# Reshaping a nanobody against a sigma-70 region 4 protein

The surface this nanobody covers is mostly helical, with exposed leucines and phenylalanines set among polar and charged side chains, and a short loop partway along. It belongs to our target, an RNA polymerase sigma-70 region 4 domain-containing protein.

Target sequence: MTAKERLKELKPLFALMALFEEQRDKDIKLMNAFRNPKLLKGIEEGTAKQLLYLGEKRDKRLAMIATLQDDKQIAVIKARYVEGLSWDEIPDQFGYSRNTVFKLHREALKVLDEQEECHS

Starting nanobody: QVQLVESGGGSVQAGGSLRLSCAASGNTSGILAMGWFRQGPGKEREGVASIDTGDGDAYYTDSVKGRFTISQDNAKNTIYLQMNSLKPEDTAMYFCAGFGLRLLSENLLLFRFYWGRGTQVTVSS

The predicted pose of the binder on its target:
Amino acid sequence: MTAKERLKELKPLFALMALFEEQRDKDIKLMNAFRNPKLLKGIEEGTAKQLLYLGEKRDKRLAMIATLQDDKQIAVIKARYVEGLSWDEIPDQFGYSRNTVFKLHREALKVLDEQEECHS
Amino acid sequence: QVQLVESGGGSVQAGGSLRLSCAASGNTSGILAMGWFRQGPGKEREGVASIDTGDGDAYYTDSVKGRFTISQDNAKNTIYLQMNSLKPEDTAMYFCAGFGLRLLSENLLLFRFYWGRGTQVTVSS
Repeated sequence: MTAKERLKELKPLFALMALFEEQRDKDIKLMNAFRNPKLLKGIEEGTAKQLLYLGEKRDKRLAMIATLQDDKQIAVIKARYVEGLSWDEIPDQFGYSRNTVFKLHREALKVLDEQEECHS
Repeated sequence: QVQLVESGGGSVQAGGSLRLSCAASGNTSGILAMGWFRQGPGKEREGVASIDTGDGDAYYTDSVKGRFTISQDNAKNTIYLQMNSLKPEDTAMYFCAGFGLRLLSENLLLFRFYWGRGTQVTVSS
């Protein structure tokens, strides 16, 4: 997978983790109404395991961003793939031209693709 | 992918009895518990009784203890609620509920409640 493809997985990962947290909270409320303490503990522990698994996937992709040496590249990549800003919003946030944003993005992806084992 | 079908609802005089059934079908292998919720007029949905399908442990809300009994078929796909000494305040729509694991992907499981359509129980004075 390319660096771009791995970074694009961040938004679905954030959404999926939020889904598990919301679903855990709903399930706990209903299971309290069932008065079943064994399954209540199972919901909490089982959801924590799933969130840990998803959190490890998220953290690997965030760690890719931390390998960049250029603070401007980091800022653009975070704005796009962590904060979810559009290509129209990022120039305004940093006071950059659109061309500068696209250049920083392209250069950042090149660095990340060259670093490696992204094909394993 | 789990379907729950209730039966046995109806109208009865106070002091009478009814037996509700709920049959689960579809991918039931992930079901961990089944039970009953009810919702009376103008009230929030509340739990009534539940049974752990693995070990058969049963749980009840205080207002039905000693009057209602939850049980399961040996096949573990059907539960029953025997309702004795019925009172007008037991009047409600009774929903079968199932609780279990759903596979989202190869390594990812989500806990989920499944709901039946409900069956009406009406207890007149």

Residues are numbered sequentially along each chain, not by an antibody scheme. All structures and effects on binding here come from computation rather than experiment.

At the start, the nanobody's CDR3 lies across the target's helices from L16 to L54, framework residues sit against target L30, A33 and F34, and CDR2 meets the stretch from F34 to K38. Each round makes its changes to the best design so far, the parent sequence.

## Round 1: D57L and Y59Q

The predicted interaction with the target is essentially unaffected by D57L and Y59Q. In CDR2, leucine gives up D57's salt bridge to target K38. Y59 lies along target R35, N36 and P37, while glutamine keeps only R35. These contacts seem dispensable, perhaps because D55 also offers K38 a negative charge. The parent sequence stays.

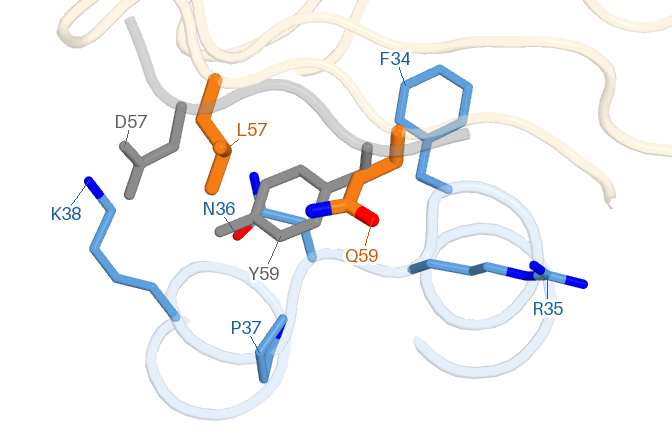
D57L and Y59Q beside target F34 through K38, with old side chains gray, new ones orange and target residues blue. These views use one predicted model apiece and draw its polar contacts as dashes; some don't hold up in repeat predictions, and the text doesn't count them.

## Round 2: N107R and L109F

The binder with N107R and L109F should bind more avidly than the parent sequence. In CDR3, N107 only grazes target Q50 and Y53, whereas the longer arginine rests against Y53. F109 keeps the backbone hydrogen bond to target Q50 and adds side-chain packing there. The extra coverage of this helix plausibly outweighs contacts lost elsewhere with target Q23 and D27. Both changes carry forward.

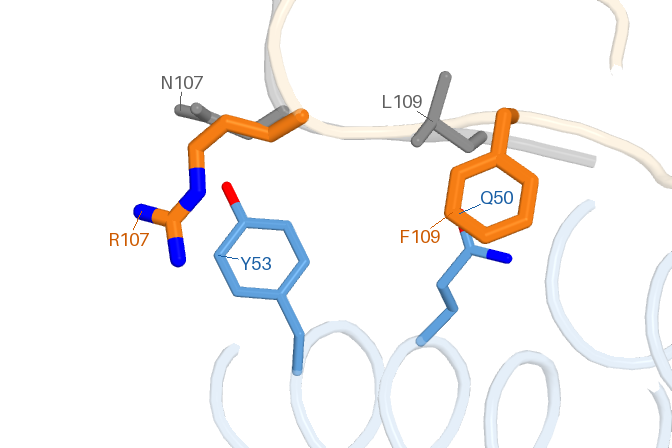
N107R and L109F with target Q50 and Y53.

## Round 3: G54S and D55S

G54S and D55S yield a binder predicted to be about equivalent to the parent sequence. CDR2 position 54 has no lasting target contact either way, and S55 drops the salt bridge to target K38. As in round 1, one aspartate appears expendable, possibly because exposed salt bridges gain little over contact with water. Neither change is kept.

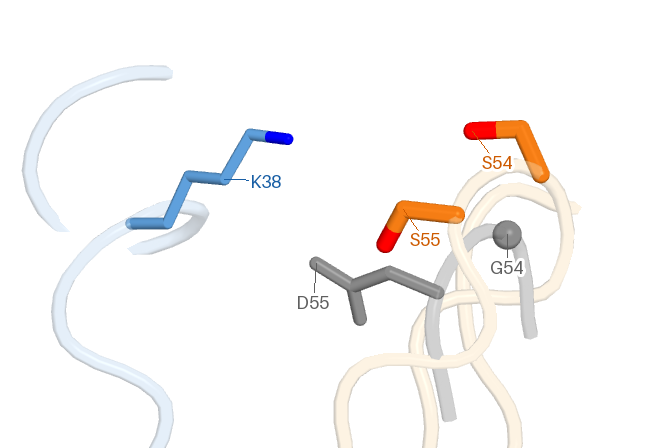
G54S and D55S near target K38.

## Round 4: G30N, T53S, G54S and R112A

Under G30N, T53S, G54S and R112A, the interface is expected to become stronger. Positions 30 in CDR1 and 53 and 54 in CDR2 make no consistent target contact before or after. In CDR3, R112 brushes target Q23, and alanine brushes D27 instead. Binder L110 regains its contact with Q23. Removing a bulky arginine may let the loop settle, but no single change can be credited. All four join the parent sequence.

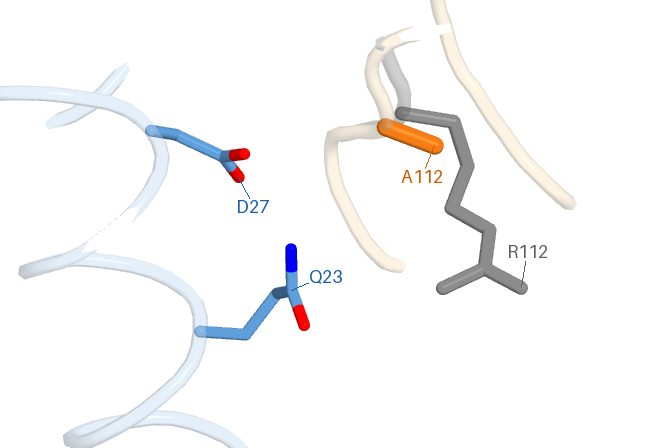
R112A with target Q23 and D27.

## Round 5: R107Y and F111Y

The modelled interaction suffers with R107Y and F111Y. Tyrosine at 107 still meets target Y53. Binder F111 lies over target G42, I43 and G46, where the glycines leave room for a flat ring. Y111 hydrogen-bonds to the G42 backbone and keeps I43, but loses the close fit against both glycines. That may be a poor trade, even with binder L32 moving closer to target L39. The parent sequence stands.

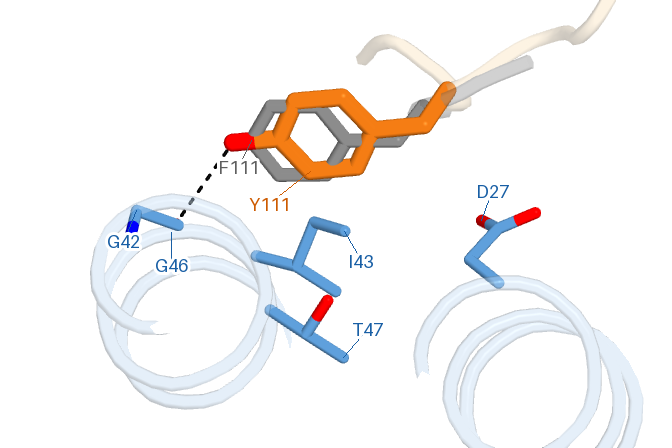
F111Y among target D27, G42, I43, G46 and T47.

## Round 6: A58T and L103P

The binder with A58T and L103P should bind about as avidly as the parent sequence. Neither position 58 in CDR2 nor 103 in CDR3 holds a target contact with either residue, which fits the outcome. The pair is set aside.

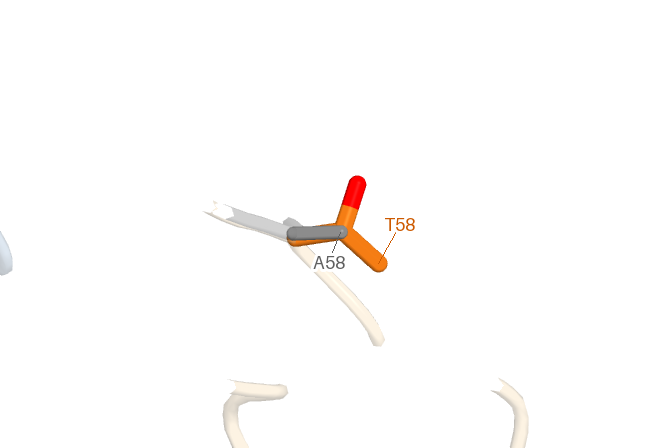
A58T, with no target residue close enough to draw.

## Round 7: D57E, F99L, R107Y and L110G

D57E, F99L, R107Y and L110G yield a far looser predicted binder. The variant cannot be placed reliably on the target, so its contacts are unknown. In the parent sequence, D57 pairs with target K38 and R107 meets Y53. CDR3's F99 covers target D27, M31, L39 and I43, and L110 covers F20 and Q23. Shrinking both hydrophobic side chains is a plausible cause, though unproven. The changes are dropped.

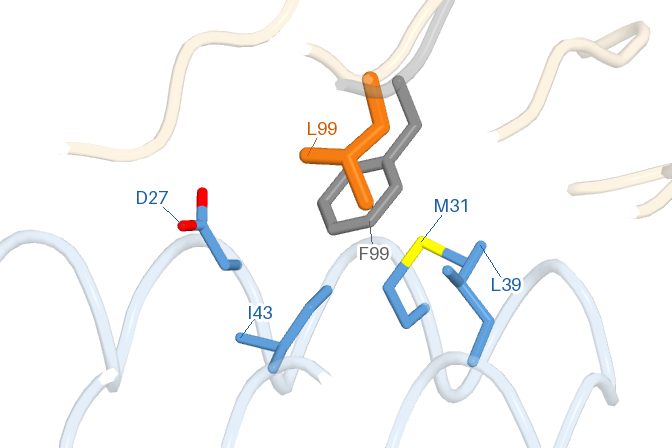
F99L with target D27, M31, L39 and I43.

## Round 8: L32I and F111R

Under L32I and F111R, the computed interface becomes weaker. In CDR1, I32 sits more snugly against target L39. R111 keeps target I43 and gains a salt bridge to D27 and a hydrogen bond to T47, but leaves G42 and G46. Elsewhere, binder L108 gains target Q50 and Y59 loses R35. As in round 5, polar bonds seem not to replace a ring lying over the glycines. The parent sequence is retained.

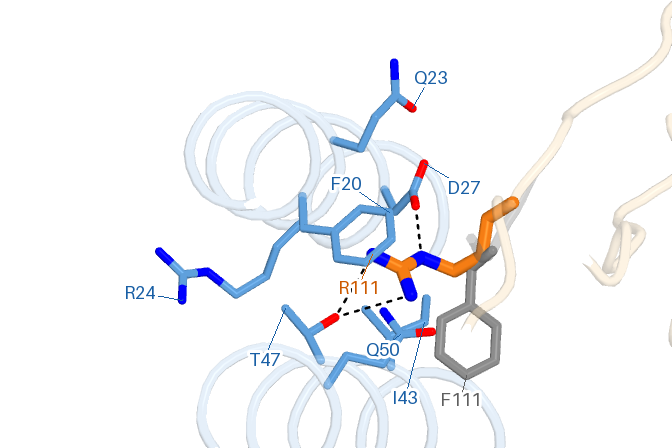
F111R with nearby target residues, including D27, I43 and T47.

## Round 9: S50G, F109L, L110Q and F113I

The predicted interaction suffers badly with S50G, F109L, L110Q and F113I, and no trustworthy binding arrangement emerges. In the parent sequence, CDR2's S50 touches target F34, F109 touches Q50, and L110 lies against F20 and Q23. CDR3's F113 spans target L30, M31 and F34. Each replacement is smaller or more polar, so packing may erode in several places at once. None is kept.

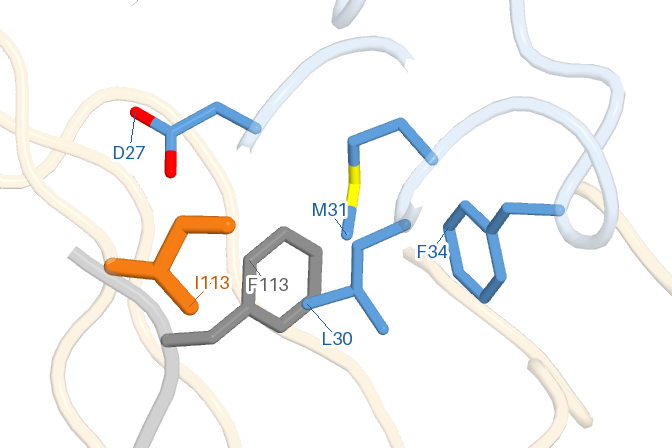
F113I with target D27, L30, M31 and F34.

## Round 10: R107L and L110T

The binder with R107L and L110T should bind less avidly than the parent sequence. Leucine at 107 preserves contact with target Y53. The short, polar T110, however, loses target F20 and hardly reaches Q23. Uncovering that aromatic ring is the likelier cost, and the parent sequence stays.

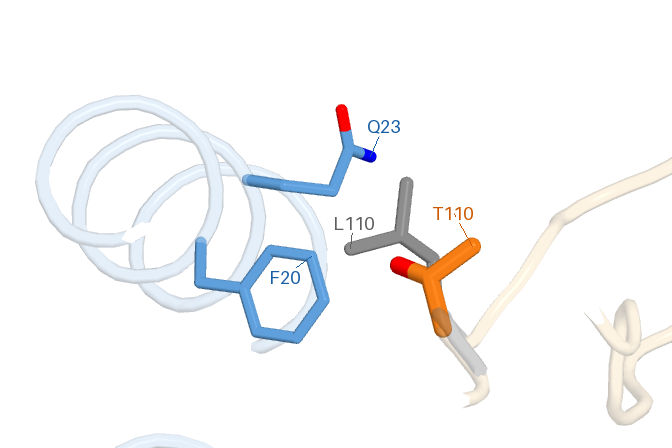
L110T with target F20 and Q23.

## Round 11: D52W and F109W

D52W and F109W yield a much looser binder in the model. CDR2's D52 hydrogen-bonds to target N36 and forms a salt bridge with K38; tryptophan swaps these for packing against K38 and L39. W109 holds target Q50 and reaches G46. Although binder S50 picks up N36, F111 loses target G46, F113 loses F34 and Y59 loses R35. The large rings may be displacing existing contacts. Both are discarded.

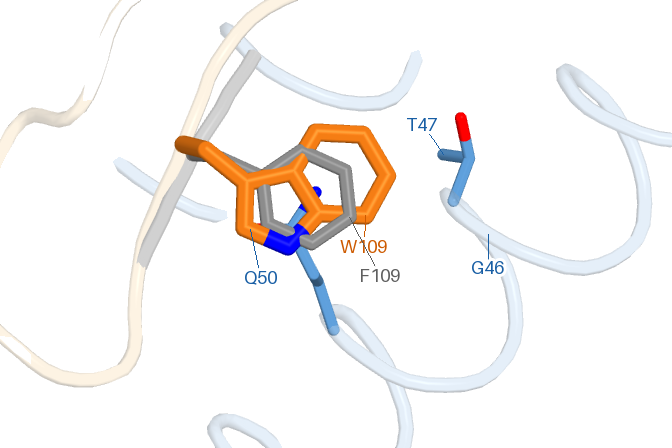
F109W with target G46, T47 and Q50.

## Round 12: S50R and L104S

Under S50R and L104S, the interface is expected to become far weaker, and the model finds no dependable placement. Arginine may be too large for the spot where S50 meets target F34, and it brings positive charge toward target R35. In CDR3, serine removes the leucine resting on target F20. Either could be responsible, and neither is kept.

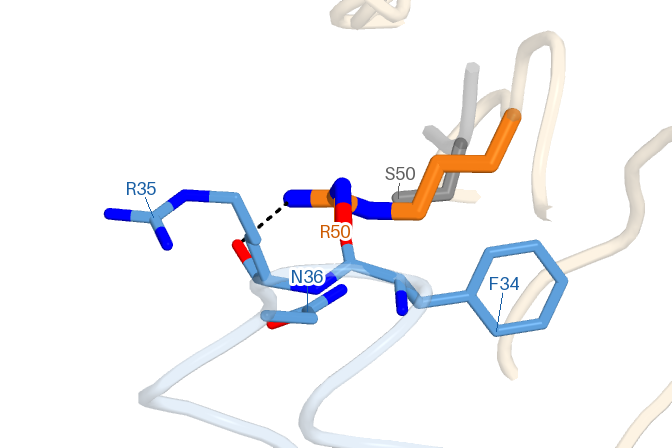
S50R with target F34, R35 and N36.

## Round 13: L101R and L103P

The predicted interaction benefits from L101R and L103P. Neither CDR3 position has a persistent target contact before or after, so the contacts do not explain the gain. L103P was part of a neutral pair in round 6, which hints at a role for R101, alone or with the proline. Both enter the parent sequence.

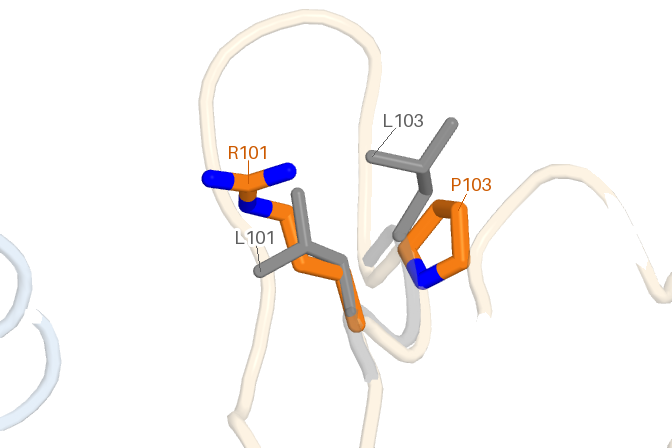
L101R and L103P, with no target residue near enough to show.

## Round 14: A33M, G35K, Y59N and F109Y

The binder with A33M, G35K, Y59N and F109Y should bind less avidly than the parent sequence. In CDR1, the larger M33 and K35 both press against target F34, and M33 firms up contact with L39. Y109 meets target Q50 just as phenylalanine does. But N59 leaves target R35 through P37, S50 loses its packing against F34, D52 its bond to N36, and D57 its bridge to K38. Added bulk may be pushing CDR2 away. The set is dropped.

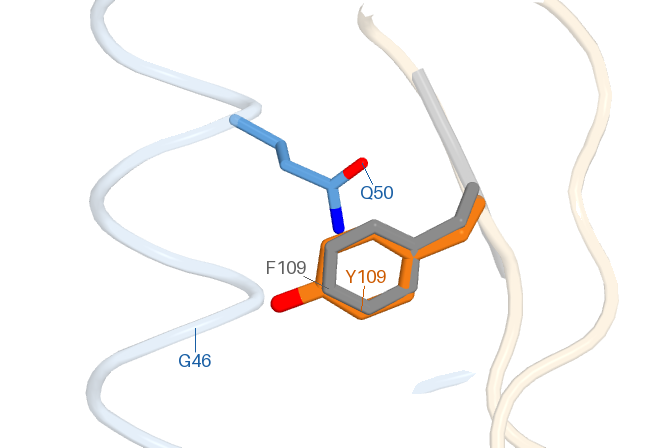
F109Y with target G46 and Q50.

## Round 15: L32V and F113L

L32V and F113L yield a far looser predicted binder. The shorter V32 only skims target L39. L113 keeps target L30 and M31 but no longer reaches D27 or F34. Binder F111 also slips off target G42 and G46, while S50 gains a hydrogen bond to N36. The F113 ring may both fill its own site and brace F111. The parent sequence stands.

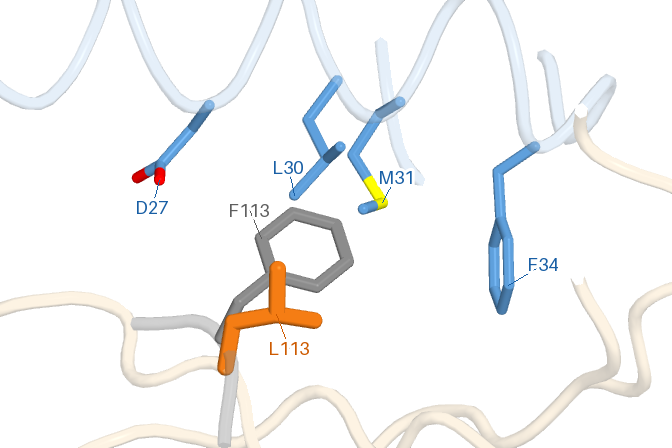
F113L with target D27, L30, M31 and F34.

## Round 16: A58T, R101L, R107N and F109P

Under A58T, R101L, R107N and F109P, the modelled interface becomes much weaker. Positions 58 and 101 remain out of contact, and N107 lets go of target Y53. Proline has no backbone NH to donate, and P109 loses the hydrogen bond to target Q50, only grazing it and F20. Binder F111 loses target G42 too. These losses probably add to the cost of undoing earlier changes at 101 and 107. Nothing carries forward.

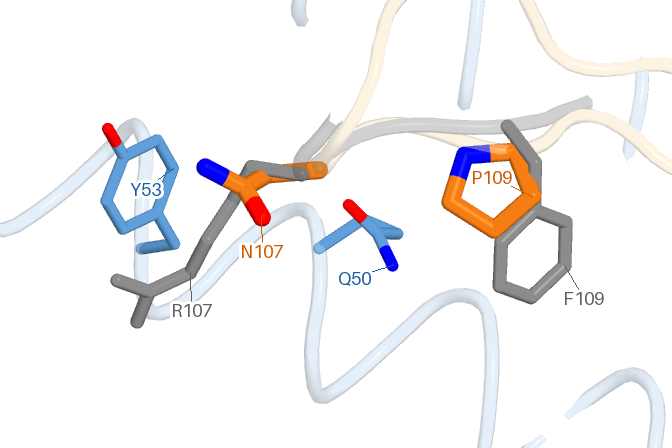
F109P and R107N with target Q50 and Y53.

## Round 17: L108N and F113Y

The computed interaction suffers greatly with L108N and F113Y. CDR3's L108 nestles among target F20, Q50, Y53 and L54, while asparagine retains only F20. Y113 gains a hydrogen bond to target D27 but loses F34, and binder F111 again leaves G42 and G46. Extra polarity seems ill suited to these largely hydrophobic sites. Both changes are dropped.

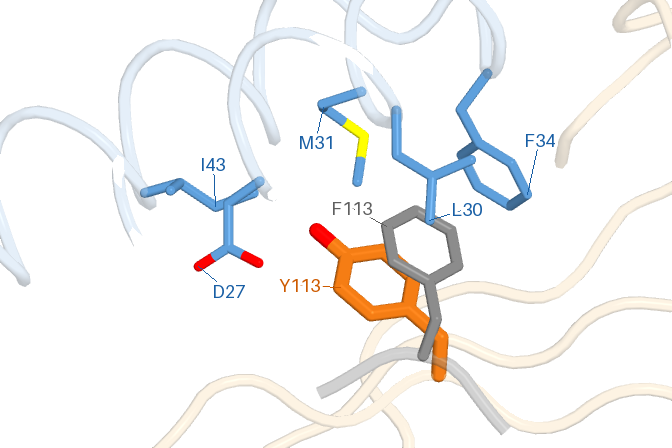
F113Y with target D27, L30, M31, F34 and I43.

## What this target wants

The best design comes from round 13 and carries G30N, T53S, G54S, L101R, L103P, N107R, L109F and R112A. It is predicted to bind far better than the start, with moderate confidence in the modelled interface.

Final nanobody: QVQLVESGGGSVQAGGSLRLSCAASGNTSNILAMGWFRQGPGKEREGVASIDSSDGDAYYTDSVKGRFTISQDNAKNTIYLQMNSLKPEDTAMYFCAGFGRRPLSERLFLFAFYWGRGTQVTVSS

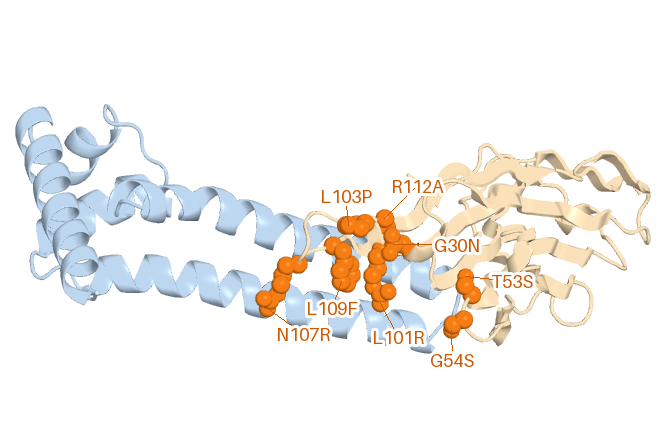
The final complex, with the target pale blue, the binder pale orange and side chains that differ from the start as orange spheres.

The predictions favor a hydrophobic CDR3 face, though changes always came in groups, so each preference is an inference. Keep phenylalanine at 99 against target M31 and I43, at 111 over G42 and G46, and at 113 against L30, M31 and F34. Keep leucines at 104, 108 and 110 around target F20. Position 107 suits a side chain that reaches Y53, with arginine in the best design, and 109 suits phenylalanine with a backbone free to bond to Q50.

Around target F34, the favored arrangement pairs a small S50 with framework F37 and W115, which were never varied. Binder D52 complements target N36 and K38, while D55 or D57 can be lost at little predicted cost. Avoid shrinking the hydrophobic side chains, trading ring packing for polar bonds, placing proline at 109, or crowding the target from F34 to K38.